# Fitting a minibinder to 6-carboxy-5,6,7,8-tetrahydropterin synthase

The surface this binder covers consists of an exposed β-strand edge, a neighboring patch rich in glycine and histidine, and a long loop bearing several hydrophobic side chains. It belongs to 6-carboxy-5,6,7,8-tetrahydropterin synthase from a marine sediment metagenome.

Target sequence, possibly one domain of the protein: MIITISRSIEIDAGHRVPFHISKCKHLHGHRWKITAFLRAECVVPDDMRAADSGMVLDYGVLKSIMMEHIHDVFDHRMILWAEDPIQCFRDKIYVVTALIPNQPLDEYLEMTEEGLGTSVVVVPMIPTAENLARYWAELIDPYIRAKLAAPARLIGLEVQETPNSTATHWIE

Starting binder, 70 residues: MEKVEFAIREDYILLRGEKINIKIPKEDIISLDIEELDDDLYFITLIANLRLKGKEKDPYIFLIFMEKEN

Folding the sequences together gives this model.
Amino acid sequence: MIITISRSIEIDAGHRVPFHISKCKHLHGHRWKITAFLRAECVVPDDMRAADSGMVLDYGVLKSIMMEHIHDVFDHRMILWAEDPIQCFRDKIYVVTALIPNQPLDEYLEMTEEGLGTSVVVVPMIPTAENLARYWAELIDPYIRAKLAAPARLIGLEVQETPNSTATHWIE
Amino acid sequence: MEKVEFAIREDYILLRGEKINIKIPKEDIISLDIEELDDDLYFITLIANLRLKGKEKDPYIFLIFMEKEN
Repeated sequence: MIITISRSIEIDAGHRVPFHISKCKHLHGHRWKITAFLRAECVVPDDMRAADSGMVLDYGVLKSIMMEHIHDVFDHRMILWAEDPIQCFRDKIYVVTALIPNQPLDEYLEMTEEGLGTSVVVVPMIPTAENLARYWAELIDPYIRAKLAAPARLIGLEVQETPNSTATHWIE
Repeated sequence: MEKVEFAIREDYILLRGEKINIKIPKEDIISLDIEELDDDLYFITLIANLRLKGKEKDPYIFLIFMEKEN
């Protein structure tokens, strides 16, 4: 039996598409939903109560691969093309998560040096949703092949930039 | 990833966290744009002039993800 399974992660990341004629040429942020699709071949024995009936892919391993190679690299980063002209400002771009203040504001201290590190992550292509879908699929595919059972293969990766804007890279 | 308190006050903007602790006077704010994203998230672009020790005042870009309150 052949089944398709999927796993999603989310990241909060900025990007820009240089040379675009719309708002996309500016630095812009999204909550991205990234879904890996795998095809698995399962054994369906005559007795569906058998221990190996409907063999379950280890979703924990798949999640760990996606977290290590996508989430932990790109979450709360500004994704810039290696040849993007804005690279000249890379040391002056910061991505942060904001909290609503829950305590009184006191007199402020001086700015600390540690707060001025770069938040940029560099990719070798213009970081459109279409290109990122391909790039992220290529990043995780070797680990999927190495760490999951032999019949399970990555067949696609979907990048949802907004609820209504989705790109999917399918693998042959 | 740096988590910071973000506040807009009459005469300044505040970013206060463990590694970033800055108070930006209104005259040093170049641009502030607040966009509501679809999933209870604000995306804030703040461009402001900051002076690092021993350097001239220079523009910096803060991209801020902020969850909506309950």

The binder's first and sixth strands pair with the target through backbone hydrogen bonds. All structures and changes in binding described here are predictions, with no measurement behind them. Each step mutates the parent sequence, meaning the best binder so far.

## The long loop and the glycine–histidine patch

Problem 1. What happens on mutating asparagine 21 to aspartate in the binder's third strand?

Solution. The mutant is predicted to bind worse and is dropped. Asn21 rests against target Tyr108, whereas Asp21 only grazes target Met111 and Thr112. A negative charge may be unwelcome beside this loop, which already holds several glutamates.

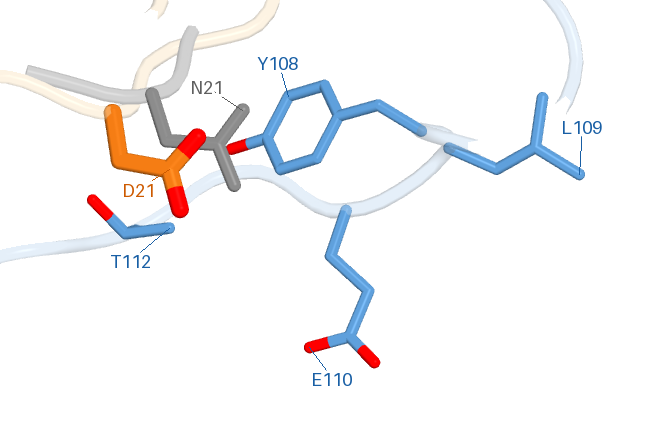
Asparagine 21 to aspartate, with the old side chain gray, the new one orange, and target Tyr108, Leu109, Glu110 and Thr112 blue. Dashes in these pictures mark polar contacts in a single prediction; the text goes by what most predictions agree on, which may be fewer bonds.

Problem 2. How does phenylalanine 43 to glutamine, in the fifth strand, fare?

Solution. The modelled interface improves, and this becomes the parent sequence. Gln43 keeps the ring's contacts with target His28 and Gly29 and adds a hydrogen bond to the Gly29 backbone. Glycine leaves its backbone accessible, which probably suits an amide better than a ring that cannot make this bond.

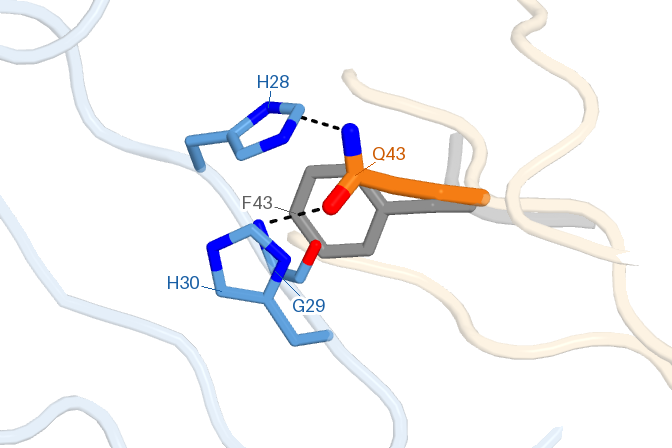
Phenylalanine 43 to glutamine beside target His28, Gly29 and His30.

Problem 3. What follows from leucine 63 to methionine in the sixth strand?

Solution. It scores level with the parent sequence, so leucine stays. Both side chains touch target His28, Met78 and Val95, and methionine also reaches Gly14, Leu27 and Gly29. The cost of ordering a more flexible chain may offset that wider reach.

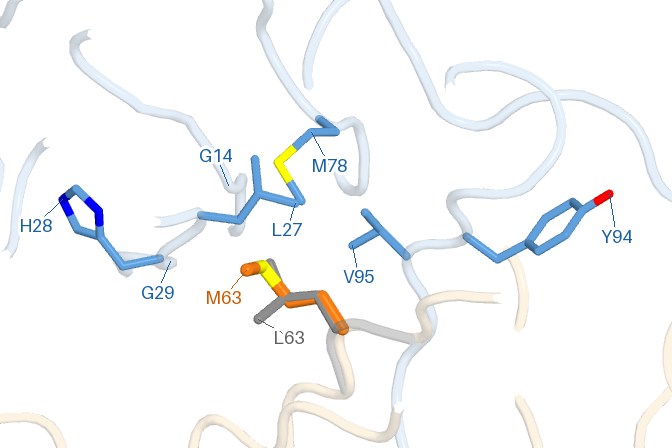
Leucine 63 to methionine among target Gly14, Leu27, His28, Gly29, Met78 and Val95.

Problem 4. Does glutamate 5 to leucine, in the first strand, alter predicted binding?

Solution. There is no appreciable change, and glutamate is retained. Leucine still lies against target Pro101, but exchanges a hydrogen bond to the target's Asn102 backbone for contact with its Leu105. The trade appears roughly even.

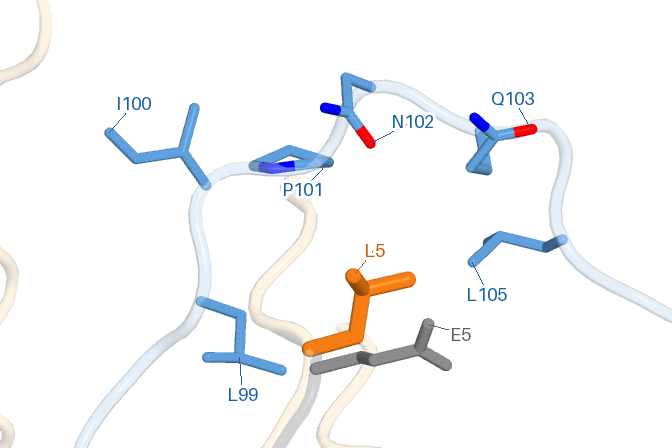
Glutamate 5 to leucine near target Pro101, Asn102 and Leu105.

Problem 5. With binder Gln43 in place, what does asparagine 21 to aspartate do?

Solution. It scores below the parent sequence and is discarded. This time the residue leaves target Tyr108 for Leu109, touching it and hydrogen bonding to its backbone, while binder Phe6 loses its backbone bond to target Leu99. Aspartate falls short in two different arrangements, which suggests that its charge is the difficulty.

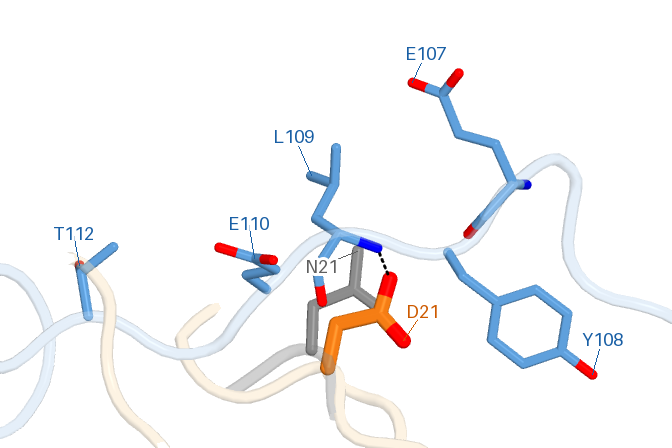
Asparagine 21 to aspartate near target Glu107, Tyr108, Leu109 and Glu110.

## Along the target's strand edge

Problem 6. This step combines arginine 16 to tryptophan in the second strand, leucine 52 to threonine in a loop, and leucine 63 to tryptophan. What results?

Solution. The variant is far inferior by the score, cannot be placed reliably on the target, and is dropped. In the parent sequence, Arg16 skims the long loop, Leu52 meets target Glu113, and Leu63 fits among target His28, Met78 and Val95. Tryptophan may overfill that last site, though no mutation is tested separately.

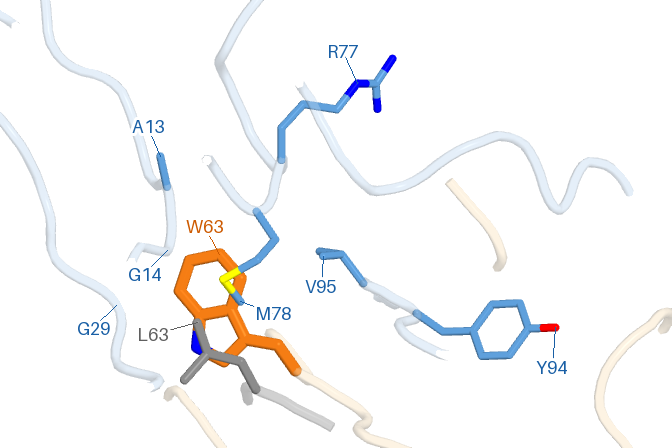
Leucine 63 to tryptophan with target Ala13, Gly14, Gly29, Met78 and Val95.

Problem 7. What is the effect of phenylalanine 62 to isoleucine in the sixth strand?

Solution. The mutant is predicted to bind more weakly, so phenylalanine remains. Its ring lies against target Tyr94, while isoleucine only brushes Tyr94 and Val96. The shorter, branched side chain probably cannot replace the contact between aromatic rings.

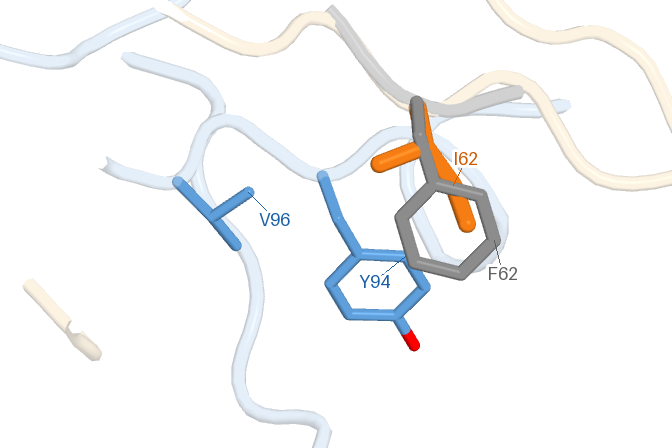
Phenylalanine 62 to isoleucine beside target Tyr94 and Val96.

Problem 8. On the same strand, how does tyrosine 60 to glutamate compare?

Solution. Predicted binding is about the same, and the parent sequence stands. Glutamate preserves the contacts with target Lys92 and Tyr94 and hydrogen bonds to the latter. This position apparently can do without a ring, perhaps because the polar interaction compensates.

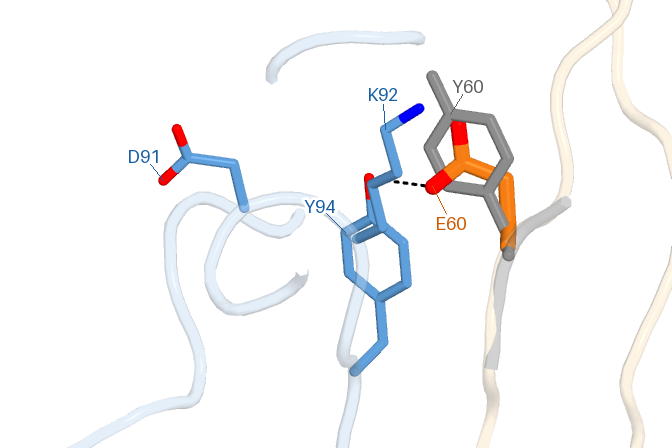
Tyrosine 60 to glutamate near target Asp91, Lys92 and Tyr94.

Problem 9. What comes of valine 4 to tyrosine and glutamate 5 to leucine in the first strand, plus glutamate 35 to threonine in the fourth?

Solution. The score hardly moves, and none is kept. Tyr4 retains valine's contacts and adds target Ala98, Leu5 gives up the hydrogen bond to target Asn102, and neither residue at position 35 engages the target consistently. Binder Glu2 also loses its backbone bond to target Thr97, so gains and losses may cancel.

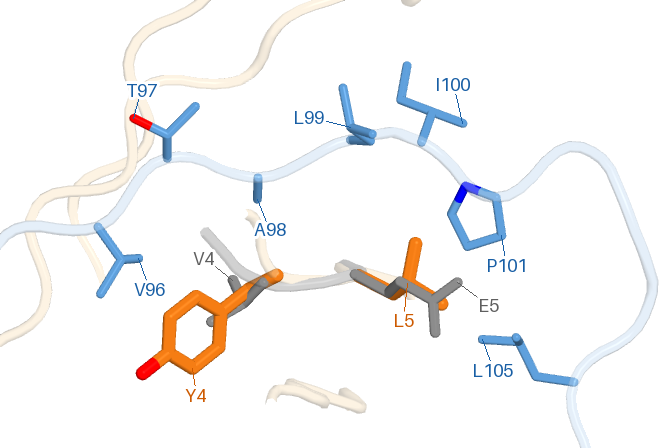
Valine 4 to tyrosine and glutamate 5 to leucine along target Val96 to Pro101 and Leu105.

Problem 10. What about isoleucine 24 to leucine in the third strand?

Solution. The modelled interface deteriorates, and isoleucine stays. Neither side chain has a lasting contact with the target, so the contacts do not explain the result.

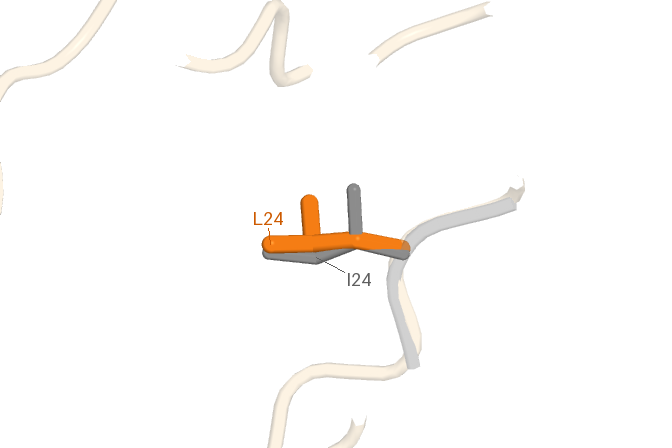
Isoleucine 24 to leucine, with no target residue close enough to draw.

Problem 11. How does the binder respond to glutamate 5 to lysine, together with tyrosine 60 to proline and isoleucine 61 to arginine in the sixth strand?

Solution. It scores far below the parent sequence, with no dependable bound arrangement, and is set aside. Ile61 ordinarily touches target Leu27 and Ile93 and pairs with the backbone of Lys92 and Tyr94. Arginine would bring charge to that hydrophobic spot, and proline could distort the strand. Either might be responsible, as might the charge reversal beside target Pro101.

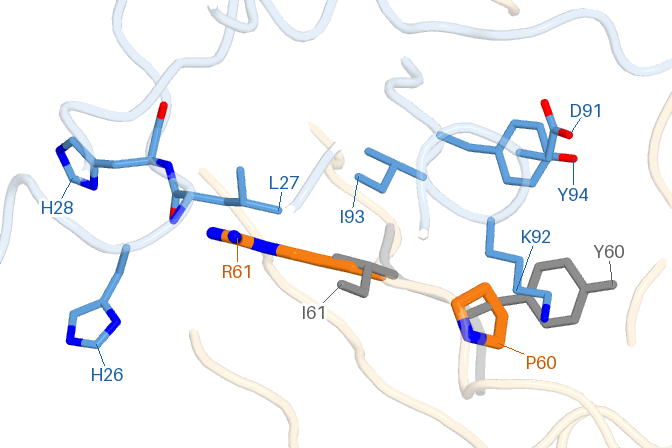
Isoleucine 61 to arginine and tyrosine 60 to proline, laid onto the parent sequence's pose near target Leu27, Lys92, Ile93 and Tyr94.

## Around the binder's termini and sixth strand

Problem 12. What does methionine 1 to histidine do at the amino terminus?

Solution. The mutant is predicted to bind more tightly and becomes the parent sequence. His1 maintains the contact with target His76 and adds a hydrogen bond to target Thr97. The likely advantage is a ring that offers both a packing surface and polar nitrogens.

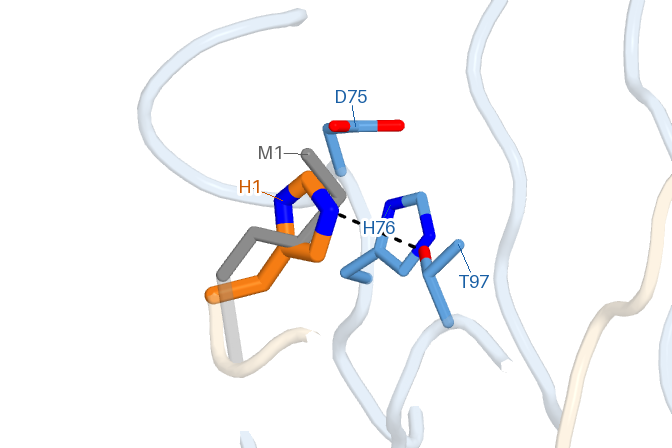
Methionine 1 to histidine near target Asp75, His76 and Thr97.

Problem 13. Take glutamate 2 to tyrosine and phenylalanine 6 to methionine in the first strand, with lysine 19 to glutamate in a loop. What is the net effect?

Solution. The variant roughly ties with the parent sequence and is not adopted. Tyr2 settles against target His76 and Thr97, but binder His1 loses its hold on both, suggesting competition for one site. Met6 preserves phenylalanine's contacts. Glu19 loses a hydrogen bond to target Thr112 and only skims the loop around Gly115.

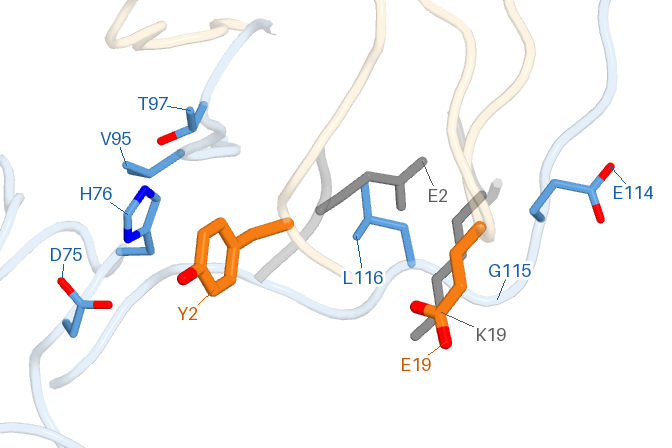
Glutamate 2 to tyrosine and lysine 19 to glutamate with target His76, Thr97, Glu114, Gly115 and Leu116.

Problem 14. What happens with lysine 53 to arginine in a loop, plus phenylalanine 65 to glutamine and methionine 66 to arginine in the sixth strand?

Solution. The variant is predicted to bind far worse and is dropped, its position on the target uncertain. In the parent sequence, Lys53 touches target Glu113, Met66 touches target Ala98, and Phe65 covers target Asp12, Ala13, Gly29 and Val95. Making two adjacent hydrophobic residues polar is a plausible cause, though their shares are unknown.

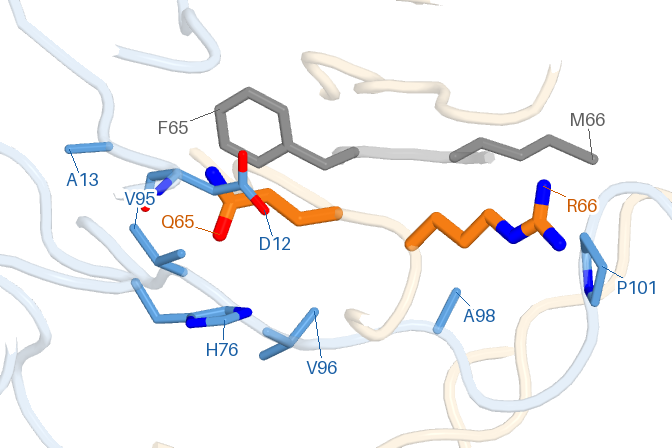
Phenylalanine 65 to glutamine and methionine 66 to arginine near target Asp12, Ala13, Val95 and Ala98.

Problem 15. How do leucine 52 to phenylalanine, tyrosine 60 to phenylalanine and phenylalanine 65 to tryptophan fare together?

Solution. The modelled interface deteriorates sharply, and the parent sequence stands. Phe52 extends from target Met111 to Thr112, Glu113 and Leu116, while Phe60 keeps tyrosine's partners. Trp65 retains the backbone pairing but exchanges target Gly29 for His76. The larger ring may fit poorly, yet these contacts do not account for so large a fall.

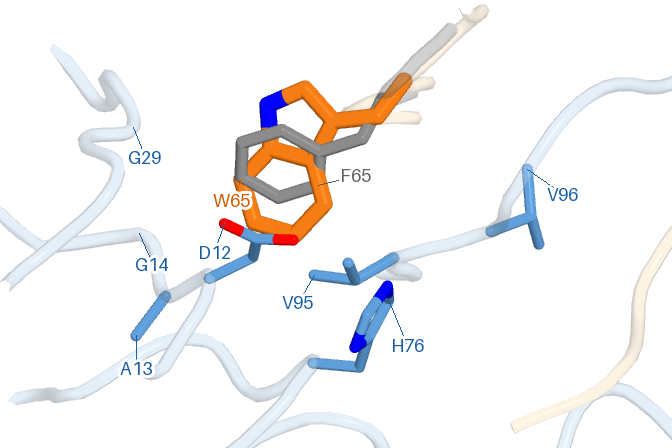
Phenylalanine 65 to tryptophan among target Asp12, Ala13, Gly29, His76 and Val95.

Problem 16. What results from glutamate 2 to alanine, arginine 51 to lysine in a loop, and phenylalanine 65 to glutamine?

Solution. This variant is predicted to bind much more weakly and is discarded. Ala2 keeps the backbone bond to target Thr97, and Lys51 loses only a faint contact with target Met111. Gln65 stays paired and still touches target Asp12, but lets go of Ala13, Gly29 and Val95. That lost nonpolar packing is the likeliest cause, although this step does not isolate it.

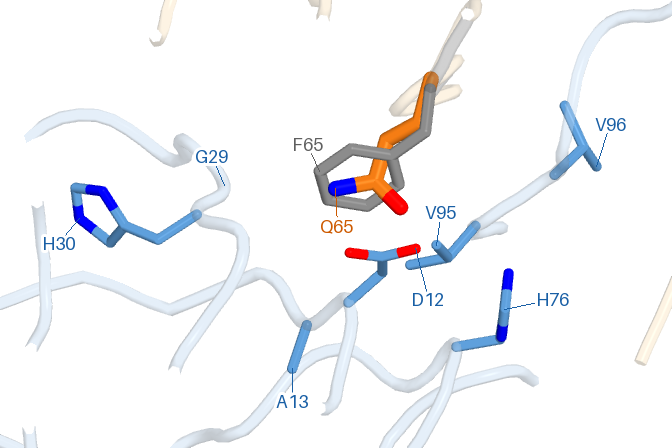
Phenylalanine 65 to glutamine beside target Asp12, Ala13, Gly29 and Val95.

Problem 17. What results from glutamate 2 to tyrosine, leucine 50 to valine in the fifth strand, and glutamate 69 to leucine near the carboxyl terminus?

Solution. This variant is superior by the score, and all three mutations enter the parent sequence. Still paired with target Thr97, Tyr2 now lies against Tyr94, Val96 and Leu116 and hydrogen bonds to the target backbone at Leu116 and Thr118. Leu69 reaches target Ile100, where glutamate had no stable contact, and position 50 remains unengaged. Both new sets of contacts may help. Tyr2 cannot take sole credit, especially as it sits elsewhere in step 13, which brings no gain.

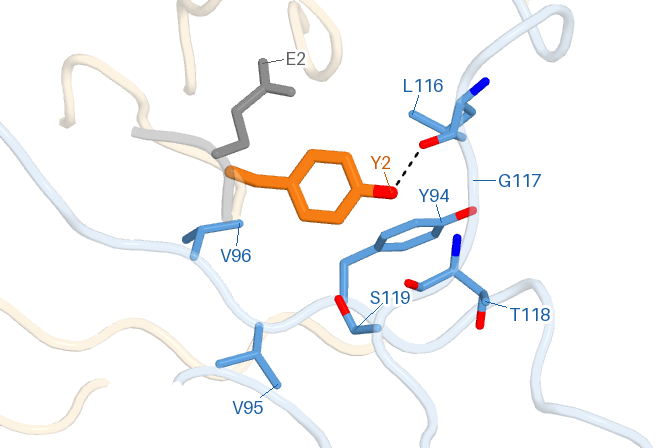
Glutamate 2 to tyrosine among target Tyr94, Val96, Leu116 and Thr118.

Problem 18. How does lysine 3 to serine in the first strand, combined with phenylalanine 62 to methionine and methionine 66 to isoleucine, compare?

Solution. It scores far below the parent sequence and is not kept. Ser3, like lysine, hardly meets the target. Met62 retains only a slight contact with target Tyr94, and Ile66 shifts from target Ala98 to Ile100. Binder Tyr2 also loses target Tyr94, and binder His1 its hydrogen bond to target His76. Weaker packing around Tyr94 would agree with step 7, though any of the mutations could contribute.

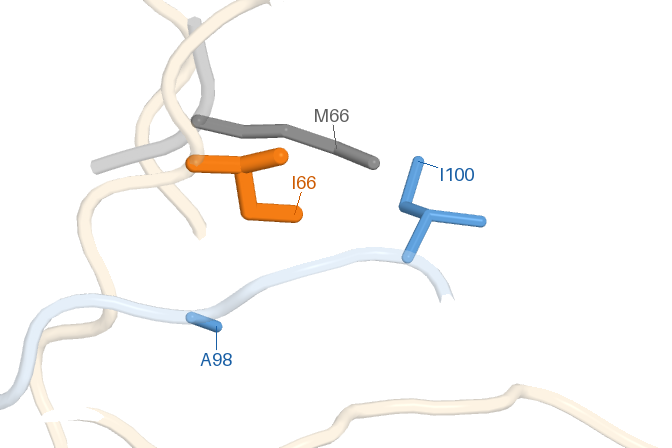
Methionine 66 to isoleucine beside target Ala98 and Ile100.

## The interface as a whole

The best design comes from step 17 and is predicted to bind far better than the starting binder, with a confidently modelled interface. Its new residues are His1, Tyr2, Gln43, Val50 and Leu69.

Final sequence: HYKVEFAIREDYILLRGEKINIKIPKEDIISLDIEELDDDLYQITLIANVRLKGKEKDPYIFLIFMEKLN

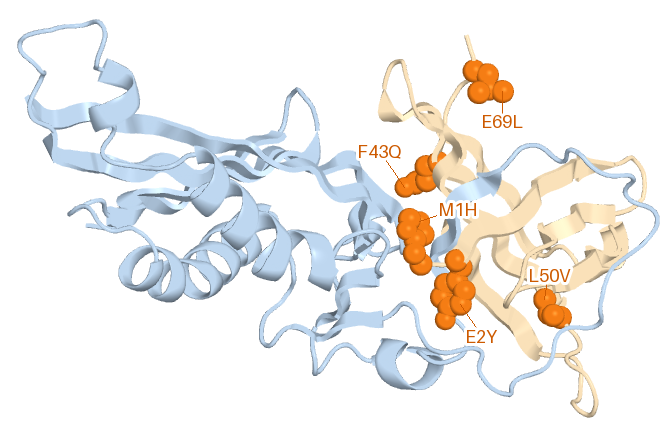
The final complex, with the target pale blue, the binder pale orange, and side chains that differ from the start as orange spheres.

The predictions favor a binder whose first and sixth strands pair with the target backbone between Lys92 and Leu99. On the sixth strand, they favor hydrophobic side chains of suitable size: isoleucine at 61, phenylalanine at 62 against target Tyr94, leucine or methionine at 63, and phenylalanine at 65. The evidence for positions 61 and 65 comes only from combined mutations.

Around that core, they favor side chains that keep their packing while adding a hydrogen bond, as binder Gln43 does with target Gly29 and binder His1 with target Thr97. Binder Tyr2 and Leu69 are supported as part of a set with Val50, while positions 5 and 60 tolerate some variety.

The predictions argue against aspartate at binder position 21, leucine at 24 and removing the ring at 62. With less certainty about individual causes, they also disfavor proline or arginine in the paired sixth strand, tryptophan at 63 or 65, and glutamine in place of Phe65.